# Side-chain changes in a minibinder against a bacterial DNA damage-inducible gene product

The site on this bacterial DNA damage-inducible gene product poses a mixed chemical problem. Acidic and basic groups, histidines, nonpolar helical side chains and a proline-containing loop lie close together, and a binder must cover them without leaving polar groups buried and unpaired.

Target sequence: MEVFFHYNWQVRKEWMNWCEQLSQETFLKERIGGVGSFAKTLHHIIDVEWSWIRRLECKPDPETTLSQETTLQDIRQLQQMYQYDVQAFVKRWSPSYENRLFDDGHPPLDTWGVIMRHIIAHEIHHIGQLSIWARELDLKPISANVIGRKLS

Starting 75-residue minibinder: LSPAERRRVKAIAYAHFDVLDARFREYMARGLGYDEIRRRLEELAEELLSGYGGAFREALRADAEYSLRYFARLQ

The two are predicted to dock like this:
């Protein structure tokens, strides 16, 4: 469980660093696939991860919005704002949570274990779109390999 | 709201979630884009609220906002 969150955070950081080479126009440009841009993809990944964890803890998860003026630094700041909540929760994760039902009085019901795996898999799927767009820009994408990464 | 009104709000919110979920799955199967799906679900949620007023409508709106955020987290 925790290893895949560390993998996702490492790959995400590499993609954000990789995006430093992009113009603001390219960063925001609408594209075919995924949620439609580099900016939207990074925002979506960070927001969805935080939102699920906030709901598991029964805390508010107000959505932020992107604009035509959203920069990579704005997205880095958003992650910095959210990362304490997320990392603290992942650090406290134990196998005893696996089958705990998430029931906050709203449909649908699912286990905490499934929700945590959804967060992991959801980011991986969205990150895959960035590799396609990188190649369309004739740029080298970030490696998706788990094998060969130092994960802590 | 009274306890009876709160129970009725909850029953209606579950029914509204089922309608939104069915449309979400249809839009996904048709291959609509993320922004289009979100726009359509927001419109439908507002239509579903249109027959209610006052504190009752505001309670239903809170549940609708939770549902819309849930579908955003699935995409």
């Amino acid at each position: 469980m925790e290893v895949f969150f560390h993998y996702n955070w490492q790959v995400r950081k590499e993609w954000m660093n990789w995006c430093e080479q992009l113009s603001q126009e390219t960063f925001l440009k609408e594209r075919i696939g995924g949620v439609g841009s580099f900016a939207k993809t990074l925002h979506h990944i960070i927001d969805v991860e935080w939102s699920w964890i906030r709901r598991l803890e029964c805390k508010p998860d107000p959505e932020t919005t992107l604009s035509q003026e959203t920069t990579l630094q704005d997205i880095r700041q958003l992650q910095q704002m959210y990362q304490y909540d997320v990392q603290a929760f992942v650090k406290r994760w134990s196998p005893s949570y696996e089958n705990r039902l998430f029931d906050d009085g709203h449909p649908p019901l699912d286990t905490w274990g499934v929700i945590m795996r959804h967060i992991i898999a959801h980011e991986i799927h969205h990150i895959g779109q960035l590799s396609i767009w990188a190649r369309e820009l004739d740029l080298k994408p970030i490696s998706a390999n788990v094998i060969g990464r130092k994960l802590s | 709201l009274s306890p009876a009104e709160r129970r009725r709000v909850k029953a209606i919110a579950y029914a509204h979630f089922d309608v939104l979920d069915a449309r979400f799955r249809e839009y996904m199967a048709r291959g609509l884009g993320y922004d289009e799906i979100r726009r359509r679900l927001e419109e439908l949620a507002e239509e579903l609220l249109s027959g209610y007023g006052g504190a009752f409508r505001e309670a239903l709106r809170a549940d609708a906002e939770y549902s819309l955020r849930y579908f955003a987290r699935l995409q």

Every structure and binding outcome here came from computation, and none from experiment. Each step altered the working design, meaning the best one so far, and changes were carried forward only where stated.

## Step 1: G51P

Binder G51, a loop residue with no persistent target contact, became proline. The change was computed to be neutral and was not kept. Proline also stayed clear of the target, so stiffening this loop apparently mattered little.

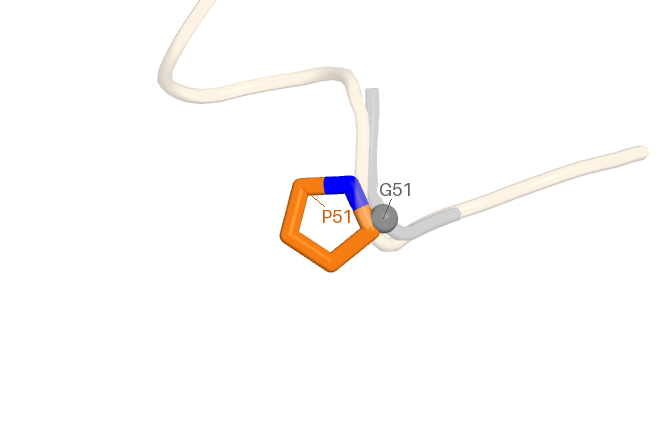
G51P, with the old residue gray and the new one orange; target residues, blue in other close-ups, are too distant to be drawn. The close-ups each come from a single predicted structure, whose polar contacts are dashed; the text goes by what most predictions agree on, which may be fewer bonds.

## Step 2: Y34R

Arginine replaced Y34 of binder helix 2, which rested against target V35. The computed effect was unfavorable. R34 lay against target H44 instead, and binder D35 lost its salt bridge to target K40. An uncharged ring may suit the valine surface better than a flexible cation.

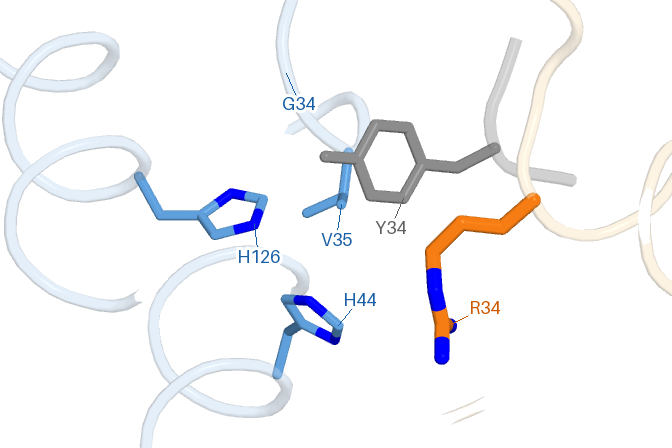
Y34R beside target G34, V35, H44 and H126.

## Step 3: R69P

R69 of binder helix 3 formed salt bridges with target D47 and D61, hydrogen-bonded to the D61 backbone and lay against target E63. Changing it to proline was computed to be strongly unfavorable, and no reliable binding arrangement emerged. Proline removes the charge and disrupts helical hydrogen bonding, either of which could have been responsible.

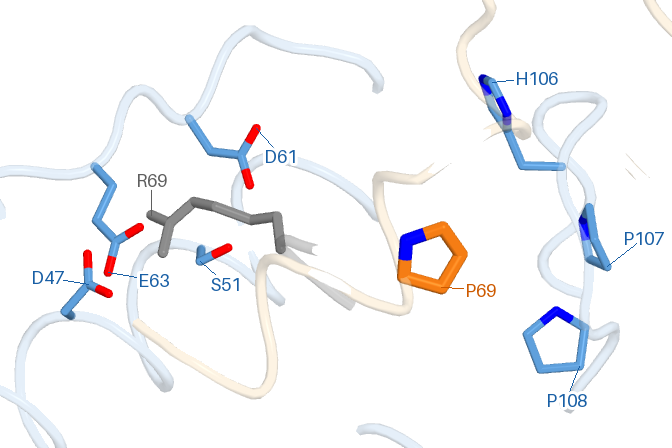
R69P overlaid on the working design's pose, near target D47, S51, D61 and E63.

## Step 4: F17I and L74F

Binder F17, on helix 1 against target P107 and P108, became isoleucine. L74, on helix 3 and only grazing target W52, H118 and H122, became phenylalanine. Together they were computed to be highly unfavorable, leaving the binder's placement uncertain. Losing a ring against the prolines or crowding position 74 could explain this.

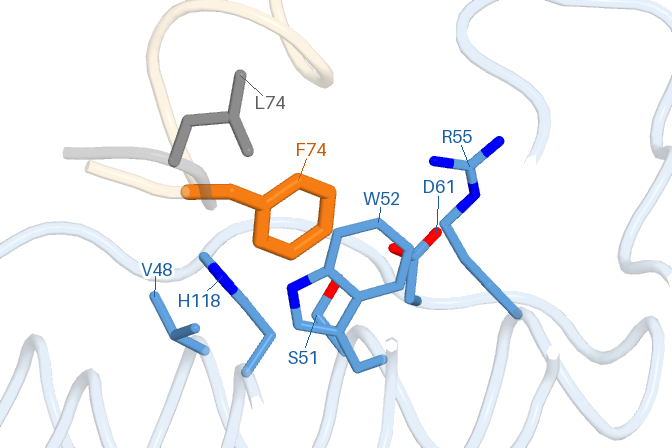
L74F with target V48, S51, W52, R55 and H118.

## Step 5: R69E

Glutamate replaced binder R69, the partner of target D47 and D61. This charge reversal was computed to be strongly unfavorable, and the complex could not be modelled with confidence. Because glutamate fits helices well, the likely cause was an acid facing acids where salt bridges had been.

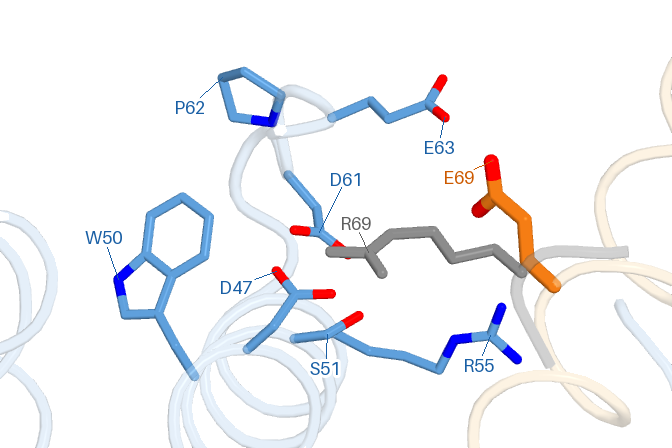
R69E among target D47, R55, D61 and E63.

## Step 6: F17Y and Q75E

Binder F17, against target P107 and P108, became tyrosine, while terminal Q75, whose backbone hydrogen-bonded to target H126, became glutamate. Computation rated the pair unfavorable. Y17 touched target P107 and hydrogen-bonded to its backbone but left P108, and E75 added backbone hydrogen bonds with target H44 and H122. These contacts did not clearly explain the decline.

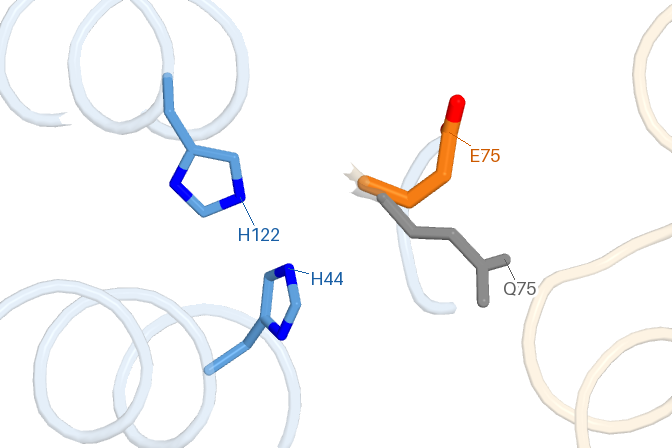
Q75E beside target H44 and H122.

## Step 7: Y70M

Y70 of binder helix 3, which lay against target W52 and P108, became methionine. The computed result was essentially unchanged, and tyrosine stayed. M70 made no lasting contact, although binder Y14 gained a hydrogen bond to the target G105 backbone. The ring at position 70 therefore seemed dispensable.

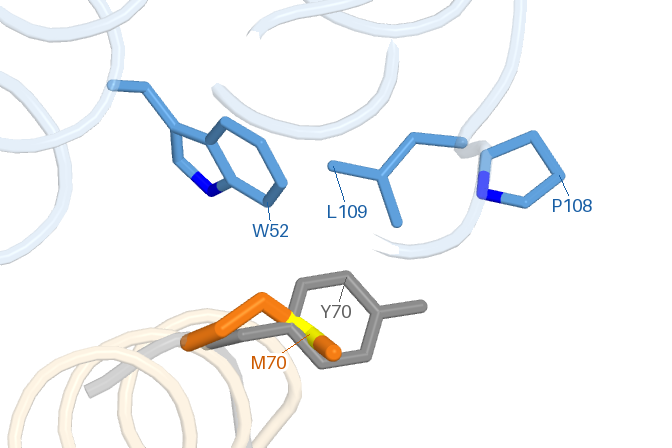
Y70M with target W52, P108 and L109.

## Step 8: R38P, R69Y and A72V

This step changed binder R38 on helix 2, salt-bridged to target E63; R69, paired with target D47 and D61; and A72 on helix 3, which brushed target H44 and V48. The combination was computed to be very unfavorable, with no dependable pose. Losing R69 may have sufficed, though a helical proline could also have contributed.

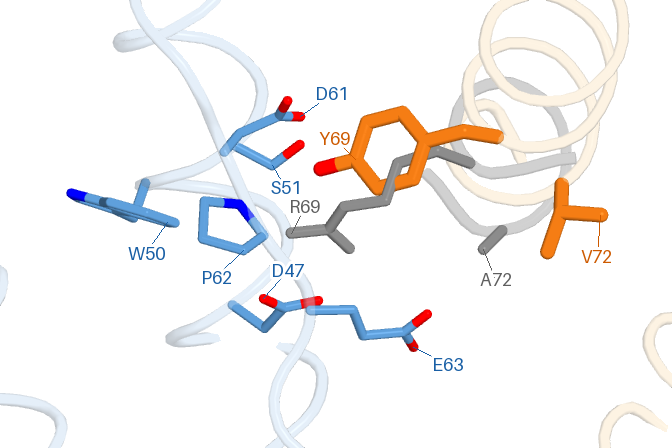
R69Y and A72V overlaid on the working design's pose, near target D47, W50, D61 and E63.

## Step 9: F17I, D35Q and R69F

Before these changes, binder F17 covered target P107 and P108, D35 paired with target K40 while lying near target E30, and R69 engaged the acidic patch. The computed outcome was strongly unfavorable, and the binder could not be placed reliably. Phenylalanine cannot replace arginine's salt bridges, a plausible cause that this step did not isolate.

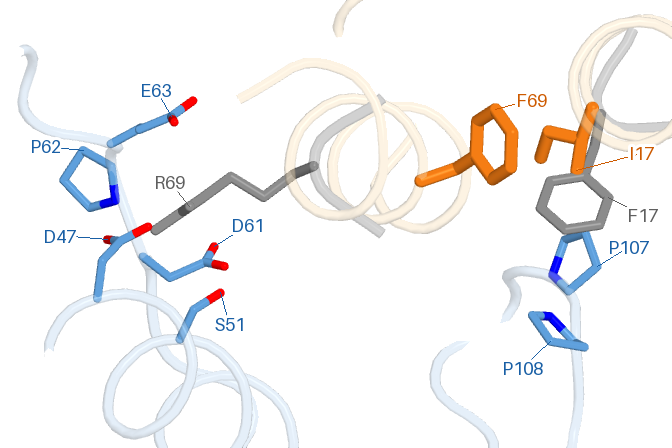
R69F and F17I overlaid on the working design's pose, with target D47, D61, P107 and P108.

## Step 10: R73K and L74P

R73 of binder helix 3 became lysine, and the lightly engaged L74 became proline. R73 had touched target V48, S51 and W52, with a hydrogen bond to S51, a salt bridge to D61 and a backbone hydrogen bond with H118. The pair was computed to be highly unfavorable and gave no trustworthy complex. Since lysine kept the charge, distortion of the helix end by proline was a reasonable suspect.

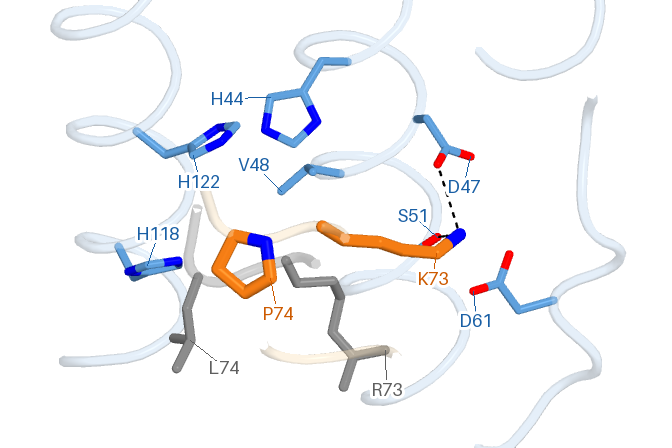
R73K and L74P near target V48, S51, D61, H118 and H122.

## Step 11: F17H, R73L and Q75M

The changes fell on binder F17, against target P107 and P108; R73, spanning target V48, S51, W52 and D61; and Q75, backbone-bonded to target H126. They were computed to be favorable, and all entered the working design.

H17 touched target P107 and hydrogen-bonded to its backbone, while M75 kept the bond to target H126. L73 gave up the salt bridge but nestled against target V48, S51, W52 and R55, and binder R69 gained a salt bridge to target E63. Leucine may suit this partly nonpolar surface without placing a cation beside target R55, although no change could be credited alone.

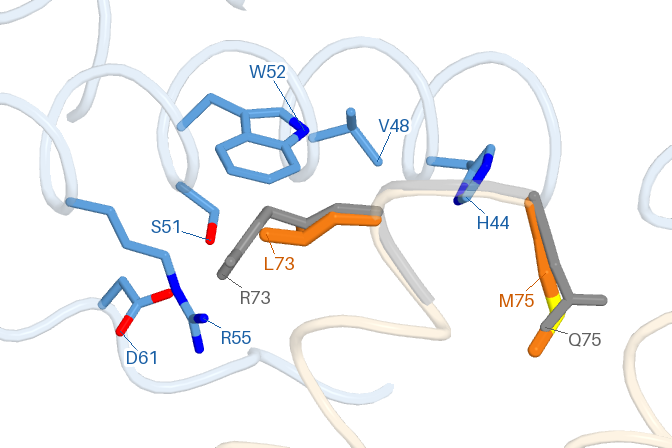
R73L and Q75M with target H44, V48, S51, W52 and R55.

## Step 12: K10R, Y70G and L73Y

Binder K10 on helix 1 skimmed target G105 and H106, Y70 contacted target W52 and P108, and L73 covered the patch around target V48. Replacing them together was computed to be strongly unfavorable.

R10 and G70 made only glancing contact. Y73 kept leucine's neighbors and added hydrogen bonds to target S51 and D61, but binder H17 lost its hydrogen bond to target P107. As methionine had been tolerated at position 70, helix loosening by glycine or excess bulk at 73 seemed likelier causes than loss of the Y70 ring.

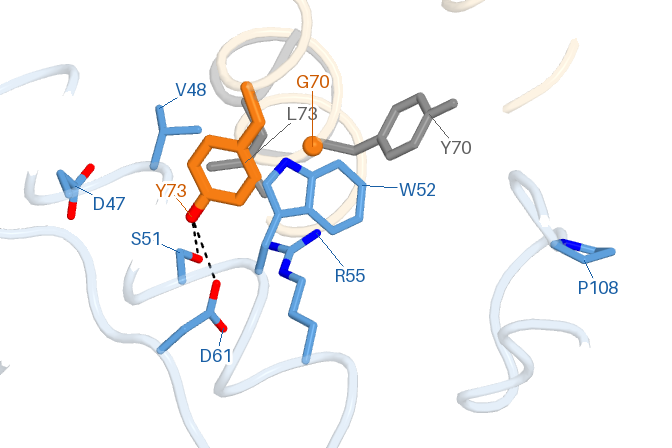
L73Y and Y70G among target V48, S51, W52, R55, D61 and P108.

## Step 13: D63S, R69Y and M75E

This step altered D63 of binder helix 3, hydrogen-bonded to target H106; R69, salt-bridged to target D47, D61 and E63; and M75, backbone-bonded to target H126. Computation found the set very unfavorable, with no credible docking arrangement. As with the earlier replacements of R69, the acidic patch lost its counter-charge, which probably contributed.

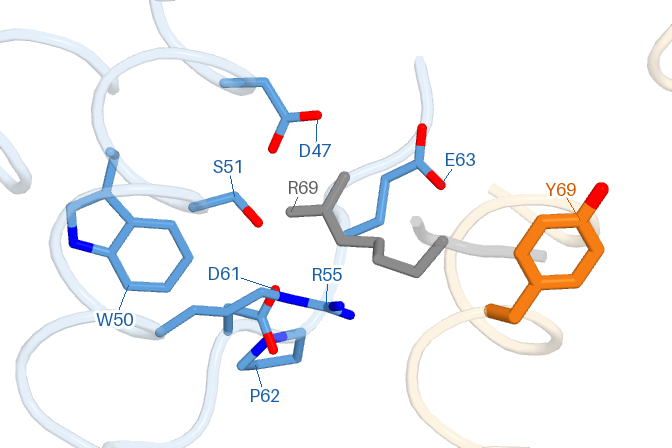
R69Y overlaid on the working design's pose, beside target D47, R55, D61 and E63.

## Step 14: Y14W and D63E

Y14 of binder helix 1, which touched target G105 and P107 and hydrogen-bonded to the G105 backbone, became tryptophan. Binder D63, bonded to target H106, became glutamate. The pair was computed to be favorable and was carried forward.

W14 lay against target H106 and P107, and binder E63 preserved the hydrogen bond to H106, while binder H17 lost its bond to the P107 backbone. The broader ring or the longer acid may have fitted this loop better.

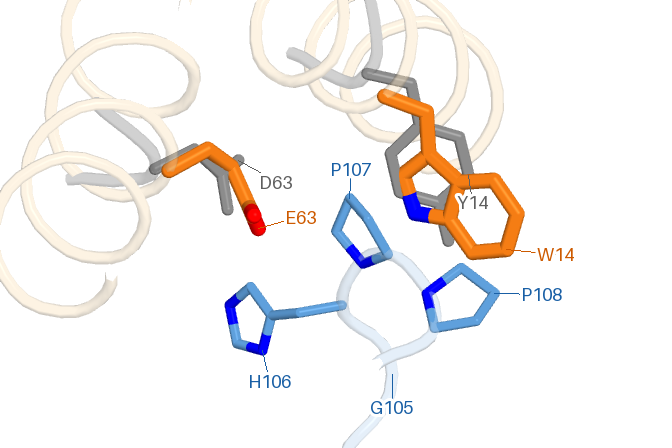
Y14W and D63E with target G105, H106, P107 and P108.

## Step 15: W14Y and H17F

Binder W14, against target H106 and P107, and binder H17, against P107, reverted to their starting identities. The computed effect was neutral, so the working design kept W14 and H17. Y14 touched the same residues as tryptophan, and F17 regained target P108. The loop apparently accepted several kinds of ring, unless opposing effects cancelled.

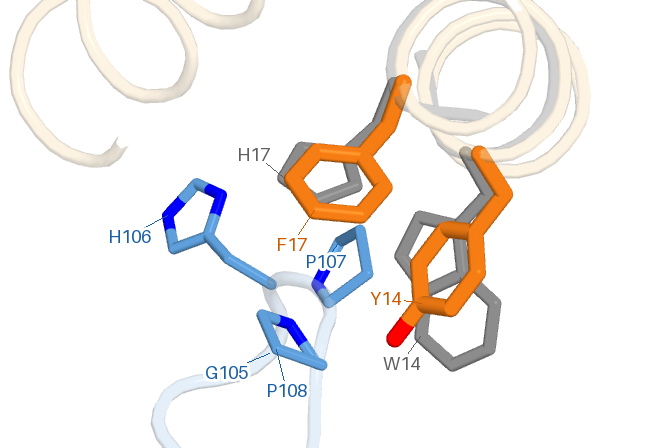
W14Y and H17F beside target G105, H106, P107 and P108.

## Step 16: E42R

E42 of binder helix 2, which had no sustained target contact, became arginine. The change was computed to be favorable and was retained. R42 also made no lasting contact, though binder Y34 now reached target H44. Direct contacts did not explain the gain; longer-range attraction to the target's acidic groups was one possibility.

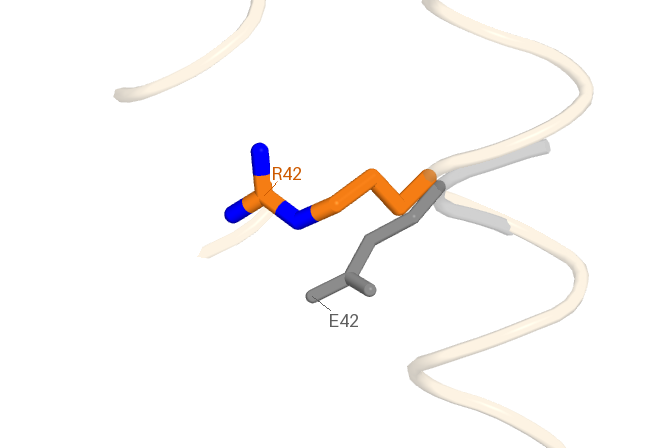
E42R, with no target residue near enough to be drawn.

## The final design and the target's preferences

The best design came from step 16 and carried Y14W, H17 in place of F17, E42R, D63E, R73L and Q75M. It was computed to be far more favorable than the start, with a confidently predicted interface.

Final sequence: LSPAERRRVKAIAWAHHDVLDARFREYMARGLGYDEIRRRLRELAEELLSGYGGAFREALRAEAEYSLRYFALLM

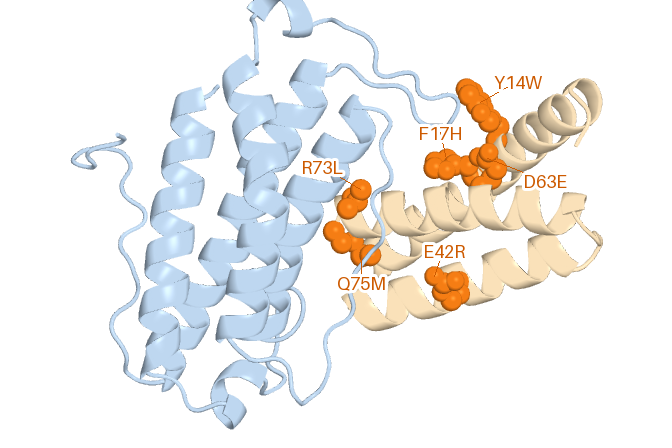
The final complex, with the target pale blue, the binder pale orange and side chains that differ from the start as orange spheres.

Above all, the predictions favored arginine at binder position 69, facing target D47, D61 and E63. Leucine at 73, against target V48 and W52, and glutamate at 63, bonded to target H106, each belonged to a favorable combination. Rings at binder positions 14 and 17 suited the loop around target P107. On helix 2, tyrosine was preferred to arginine at 34, and arginine to glutamate at 42. Binder Y66, against target R55 and H106, was never varied, while position 70 tolerated methionine.

The predictions argued against replacing R69 or putting proline in the contacting helices. They also disfavored combinations containing isoleucine at 17, glutamate at 75, or glycine at 70 with tyrosine at 73, even where new hydrogen bonds formed.